The target is a DUF2237 domain-containing protein from Dikarya. The site is mostly loops, with some helix and strand residues, and the binder is a 120-residue nanobody.

Target sequence: MSKSLNVFKQPLTLHSTTPLTGYLRTGYCEVPASDFGNHAIAAEVTEEFLDFTAKQGNDLRPIPGMKGGCKWCLCASRWLEAFEARERDPSGEKIVPKVWLSATNEKALGKVRLEDLRAFAVDGKE

Starting nanobody: EVQLVESGGGLVQPGGSLTLSCAASGFTFSLYDMAWYRQAPGKKRELVAGVSPDGDTGYMDSVKGRFTISRDNAKNSVYLQMNSLRAEDTAVYYCAARDHILPRPEFDYWGQGTLVTVSS

Folding the sequences together gives this model.
Amino acid sequence: MSKSLNVFKQPLTLHSTTPLTGYLRTGYCEVPASDFGNHAIAAEVTEEFLDFTAKQGNDLRPIPGMKGGCKWCLCASRWLEAFEARERDPSGEKIVPKVWLSATNEKALGKVRLEDLRAFAVDGKE
Amino acid sequence: EVQLVESGGGLVQPGGSLTLSCAASGFTFSLYDMAWYRQAPGKKRELVAGVSPDGDTGYMDSVKGRFTISRDNAKNSVYLQMNSLRAEDTAVYYCAARDHILPRPEFDYWGQGTLVTVSS
Repeated sequence: MSKSLNVFKQPLTLHSTTPLTGYLRTGYCEVPASDFGNHAIAAEVTEEFLDFTAKQGNDLRPIPGMKGGCKWCLCASRWLEAFEARERDPSGEKIVPKVWLSATNEKALGKVRLEDLRAFAVDGKE
Repeated sequence: EVQLVESGGGLVQPGGSLTLSCAASGFTFSLYDMAWYRQAPGKKRELVAGVSPDGDTGYMDSVKGRFTISRDNAKNSVYLQMNSLRAEDTAVYYCAARDHILPRPEFDYWGQGTLVTVSS
């Protein structure tokens, strides 16, 4: 069980073990002090996101098994980058990864507003 | 061959300031997290500050508000501005680099270090 808190100040839940994600490779989006990238956002990436973020210099496709539908603990600023570009990108909102709020570390809120995350959340009515 | 070359270390009085520089070569700098670590005599090496390729930063608690890390991707360089220096900041400071794509705690490359002495 993770000691970290999610965006609701509740215990952080598991995001994915297939692929095994997270900065500490525990499947949780834990963000210790050494995680300067703030990989707090429990995301499900899309092919459109992978293309978009690669154009921004963040090519994730070399990660084994990385493709649309993969769960990954994303850098908060890269999620925000996609969110802010969604109205001008030809693929529209498809470039913005879905998020699991219960698995998203509260440290994401230092970069991204909760209401913006909620707009792309899979969970959060629970 | 990867090289990280630190400079800017020296003797400084308490309350003073110092800027450390690290020049990097042998890898695609814009794809790497950069960090400063320090090691005082008899102590374990500890993370001081880091910066991602996107400019996101992190600091150890004892240096927050006093130290600022920055990077210049055009010059393949990372800097540590150290203000309000204290005796406990005395250490050898090391530049370190790791590939950003697979985020993890371990660093791949390390410099030789530069000594900072804070003493009256």

Numbering runs sequentially along each chain, without an antibody scheme. Every structure and binding outcome here comes from computation, not experiment. Each variant is compared with its parent, the best design so far.

## Variant 1: D54M

Does D54M reduce predicted binding?

Result: No, it increases it. In CDR2, Asp54 forms a salt bridge with target Arg78, whereas Met54 lies against target Ser77 and Arg78. Packing along this helix apparently outweighs the charge pair. The edit is kept.

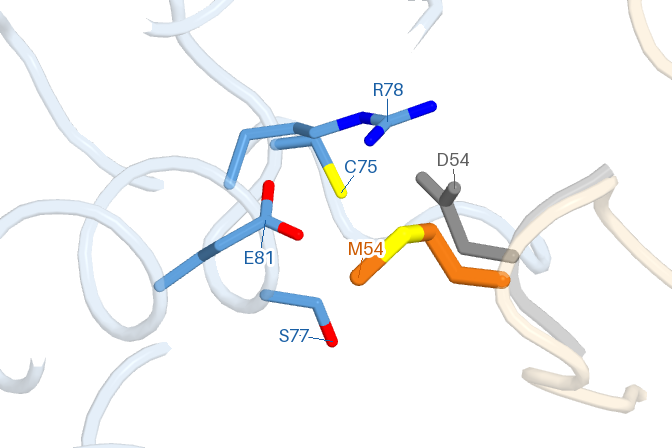
D54M near target Ser77 and Arg78, with the old side chain gray, the new one orange and target residues blue. These views use one predicted model apiece and draw its polar contacts as dashes; a bond that most other predictions lack is treated as absent in the text.

## Variant 2: S52E+R104F

Is S52E+R104F a better, worse or equivalent binder?

Result: A far worse binder, as modelled. Glu52 presses on target Phe36, which serine only grazes, and CDR3 position 104 trades slight contact with target Tyr23 for packing against Arg25. Binder Asp33 loses target Phe36, and binder Pro103 loses its backbone hydrogen bond to target Arg25. Either edit could be responsible.

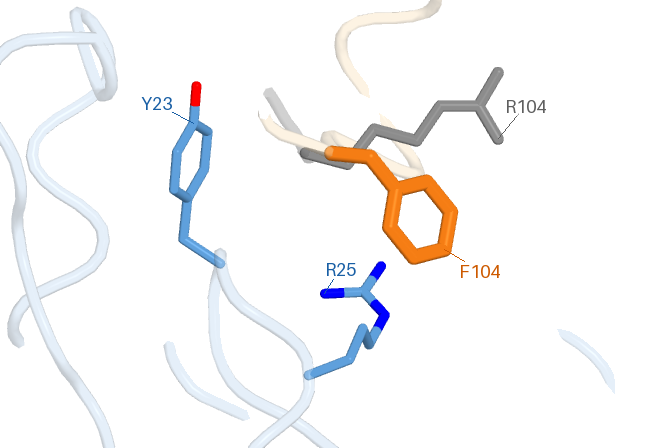
R104F with target Tyr23 and Arg25.

## Variant 3: A35R

With A35R, would the binder hold the target more firmly?

Result: No, far less firmly in the prediction. Ala35 in CDR1 sits against target Phe36, and with arginine no reliable binding arrangement emerges. A long, charged side chain probably cannot fit beside that ring.

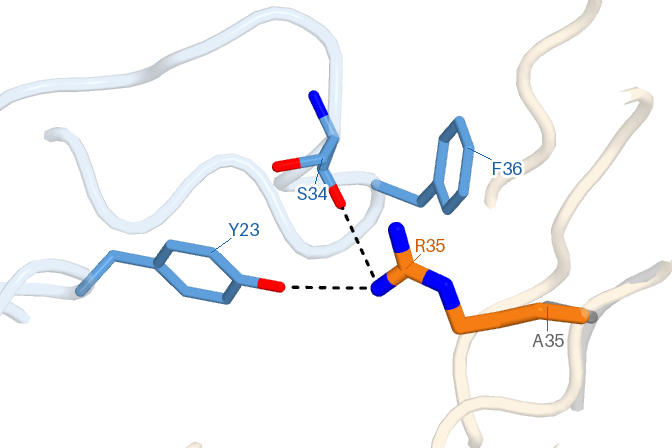
A35R with target Tyr23, Ser34 and Phe36.

## Variant 4: D99Y

Does D99Y raise binding?

Result: It doesn't; predicted binding is about flat. Neither side chain at this CDR3 position makes lasting contact with the target, which likely explains the indifference. The parent stays.

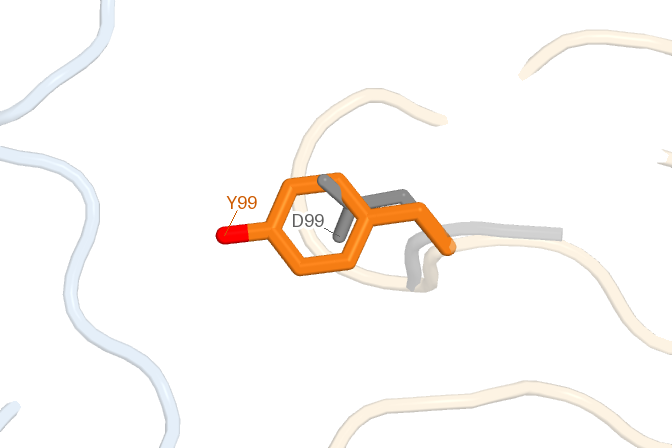
D99Y, with no target residue close enough to draw.

## Variant 5: G58S+H100A

Is binding increased, decreased or unchanged by G58S+H100A?

Result: Increased, by prediction. Gly58 in CDR2 only brushes target Phe36, while Ser58 packs against it and hydrogen-bonds to the target Ala33 backbone. In CDR3, Ala100 sheds histidine's faint contacts with target Asn58 and Arg78. Binder Leu47 and Ser52 gain packing on target Phe36 as binder Arg98 loses it. The new hydrogen bond plausibly helps, but neither edit is tested alone. Both carry forward.

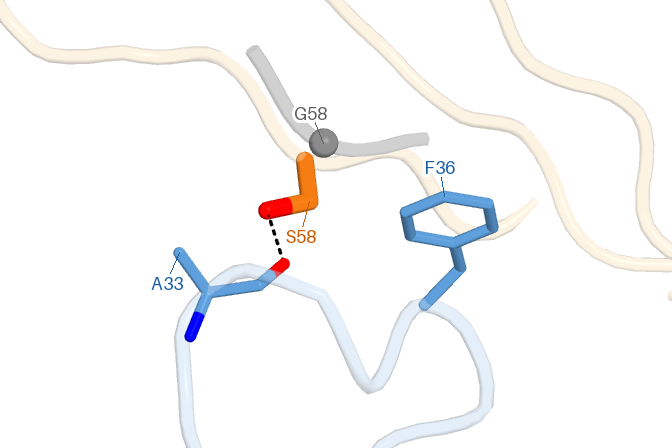
G58S with target Ala33 and Phe36.

## Variant 6: D33V

Which word fits binding with D33V: stronger or weaker?

Result: Weaker, by a large computed margin. Both side chains at this CDR1 position touch target Phe36, but binder Ser52 loses that ring and binder Ser58 loses its hydrogen bond to target Ala33. Branched, nonpolar valine may disturb the fit of neighbouring CDR2.

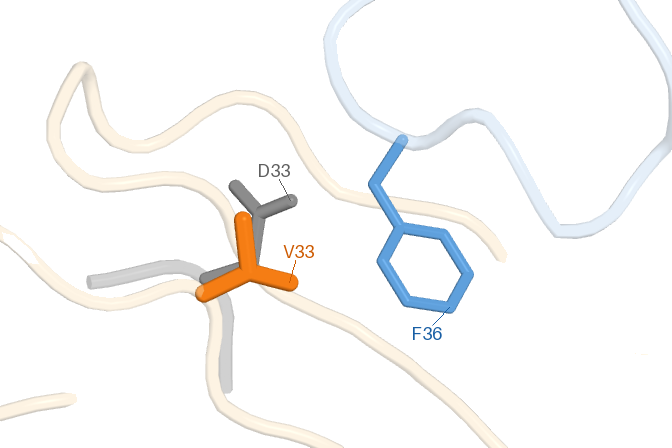
D33V with target Phe36.

## Variant 7: M54F+I101F

Does M54F+I101F reduce predicted binding?

Result: Yes, sharply. Phe54 keeps methionine's contacts and adds target Cys75. In CDR3, Ile101 rests on target Asn58, Asp59, Leu60 and Ile63, but Phe101 reaches only Gly57 and Asn58. Binder Leu102 also loses target Trp72. Lost hydrophobic packing may be the cost, though the two edits cannot be separated.

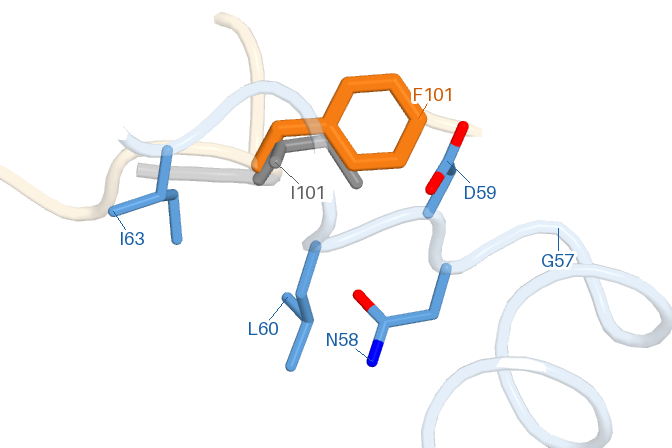
I101F with target Gly57, Asn58, Asp59, Leu60 and Ile63.

## Variant 8: L102Y

Does L102Y make a better, worse or equivalent binder?

Result: Roughly equivalent, as modelled. Tyr102 retains leucine's packing against target Arg25, Ile63 and Trp72 and adds a hydrogen bond to Arg25. Binder Pro103 and Arg104 lose contacts with target Tyr23, perhaps cancelling the gain. The parent stays.

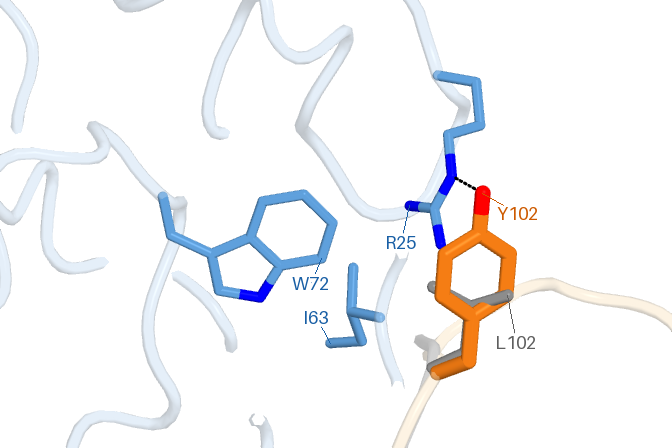
L102Y with target Arg25, Ile63 and Trp72.

## Variant 9: L31V+P103A

Would L31V+P103A hold the target more firmly?

Result: No, the predicted hold is about the same. In CDR1, the shorter Val31 keeps little of leucine's contact with target Gly57. Ala103 loses proline's packing on target Tyr23 but preserves the His39 contact and the backbone hydrogen bond to Arg25. Binder Leu102 gains its own backbone bond to Arg25 while losing target Ile63 and Trp72, so the changes may balance. Neither edit is kept.

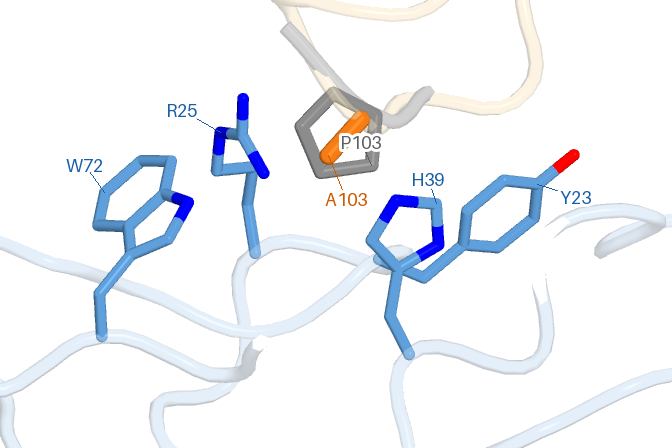
P103A with target Tyr23, Arg25, His39 and Trp72.

## Variant 10: G50Y+S52E

Does G50Y+S52E raise binding?

Result: It doesn't; predicted binding falls steeply. The parent's Gly50 skims target Phe36 and its Ser52 packs there, but the variant has no dependable placement. Bulk at 50 or negative charge at 52 could be unwelcome beside the ring.

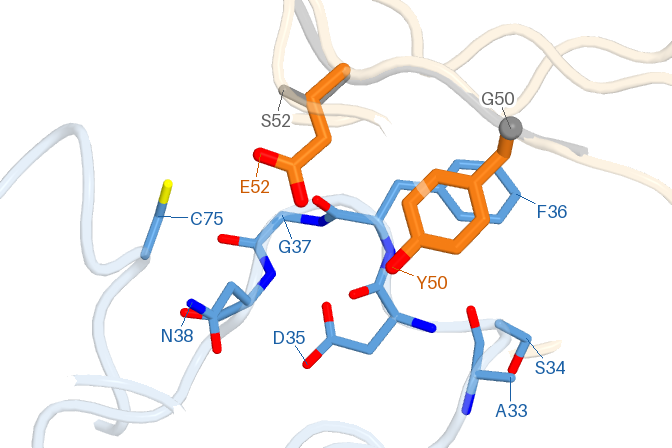
G50Y+S52E laid onto the parent's pose, near target Asp35, Phe36 and Gly37.

## Variant 11: D33Y+R104V

Does D33Y+R104V leave binding increased, decreased or unchanged?

Result: Greatly decreased, by prediction. In the parent, Asp33 touches target Phe36 and the Arg104 backbone hydrogen-bonds to target Tyr23. The variant yields no trustworthy complex. Tyrosine might crowd the ring, or valine might reshape CDR3.

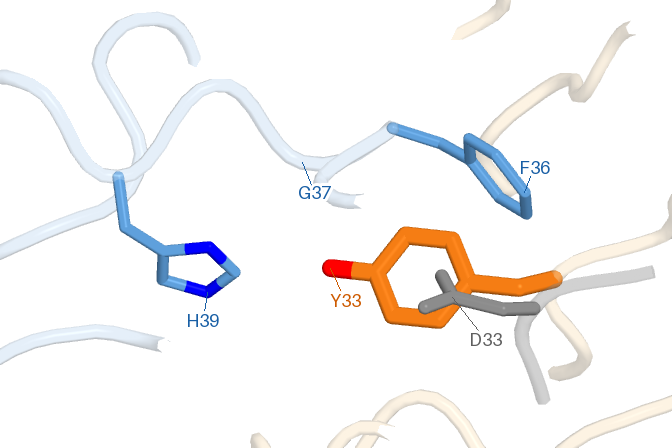
D33Y with target Phe36, Gly37 and His39.

## Variant 12: M54R

Is binding with M54R stronger or weaker?

Result: Weaker, as computed. Arg54 still packs against target Ser77 and Arg78, adding a hydrogen bond to Ser77 and a salt bridge with Glu81. It also puts positive charge beside target Arg78, and repulsion may outweigh those gains.

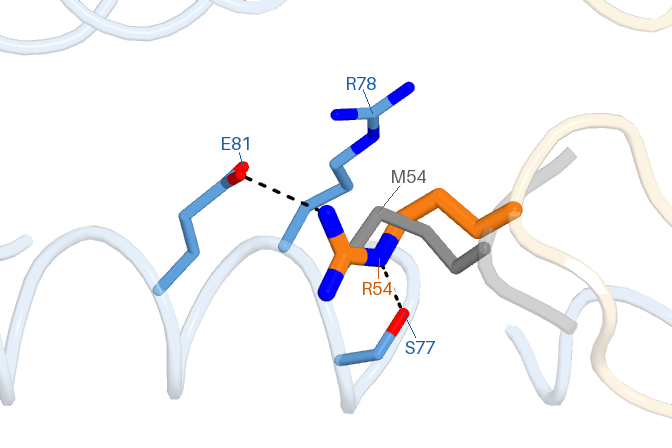
M54R with target Ser77, Arg78 and Glu81.

## Variant 13: S52Y+D99Y

Does S52Y+D99Y reduce predicted binding?

Result: No, it increases it. Where Ser52 meets only target Phe36, Tyr52 spans Phe36, Gly37 and Cys75 and hydrogen-bonds to Arg78. Its ring offers packing surface and its hydroxyl a polar tip. Tyr99 has no lasting contact and makes little difference alone in variant 4, so S52Y probably supplies the gain. Both edits carry forward.

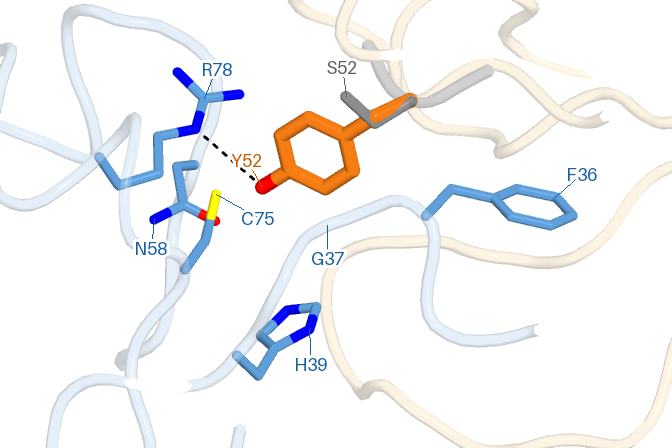
S52Y with target Phe36, Gly37, Cys75 and Arg78.

## Variant 14: D56L+P103Y

With D56L+P103Y, would the binder hold on more firmly?

Result: No, it is expected to hold far less firmly. The parent's Asp56 hydrogen-bonds to target Ser77 and forms a salt bridge with Lys111, neither of which a leucine side chain can do. Tyrosine may also be too large where binder Pro103 meets target His39. With no convincing complex, both explanations remain open.

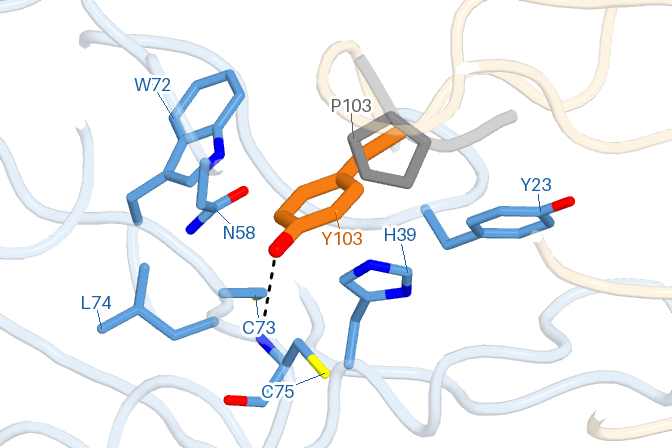
P103Y with target Tyr23, His39 and Trp72.

## Variant 15: R98T

Does R98T raise binding?

Result: It doesn't; modelled binding drops greatly. Arg98 in CDR3 lies against target Tyr23 and hydrogen-bonds to both it and the Ser34 backbone. Threonine is probably too short to bridge them, and the variant cannot be placed reliably.

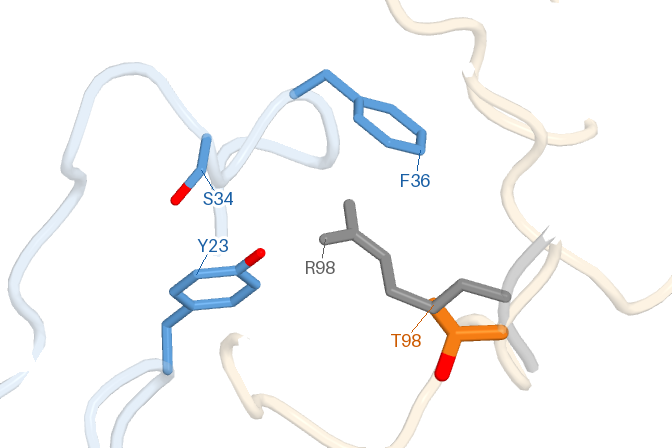
R98T with target Tyr23, Ser34 and Phe36.

## Variant 16: D56N+S58L

Is binding increased, decreased or unchanged by D56N+S58L?

Result: Strongly decreased in the prediction, with no credible bound arrangement. Asn56 lacks the charge that pairs with target Lys111, while Leu58 lacks serine's hydroxyl for bonding to target Ala33 and adds bulk near Phe36. Either change could explain the drop.

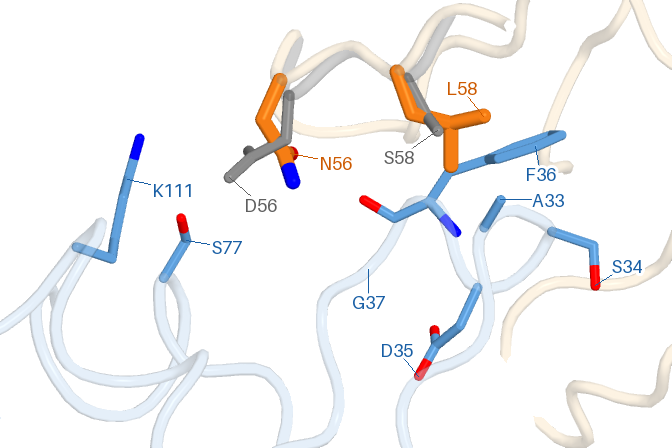
D56N+S58L laid onto the parent's pose, near target Ala33, Phe36, Ser77 and Lys111.

## The best design

Variant 13, carrying S52Y+D54M+G58S+D99Y+H100A, is the best overall. It is predicted to bind far better than the start, through a confidently modelled interface.

Final sequence: EVQLVESGGGLVQPGGSLTLSCAASGFTFSLYDMAWYRQAPGKKRELVAGVYPMGDTSYMDSVKGRFTISRDNAKNSVYLQMNSLRAEDTAVYYCAARYAILPRPEFDYWGQGTLVTVSS

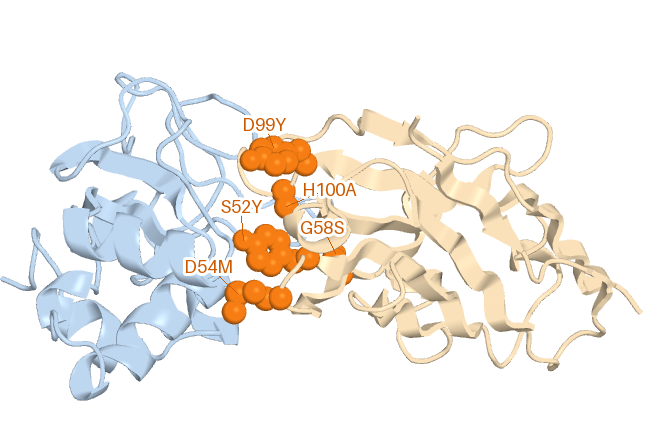
The final complex, with the target pale blue, the binder pale orange and side chains that differ from the start as orange spheres.

## What this target wants

The predictions favor a close fit around target Phe36, supplied by binder Asp33, Ala35, Leu47, Tyr52, Ser58 and Phe107. Position 35 appears to need a small side chain, 58 a small hydrogen-bond donor, and 52 an aromatic with a polar tip.

Toward the target's helices, they favor flexible, uncharged Met54 and acidic Asp56, which pairs with target Lys111. In CDR3, they favor long Arg98 bridging target Tyr23 and Ser34, supported by packing from binder Leu102 and Pro103. Tyrosine at 102 and alanine at 103 appear tolerated.

The predictions argue against arginine at binder positions 35 or 54, valine at 33 and threonine at 98. Glutamate at 52, large replacements at 33, 50, 58, 101 or 103, phenylalanine at 54, and loss of Asp56 or Arg104 are also suspect, though that evidence comes only from paired edits.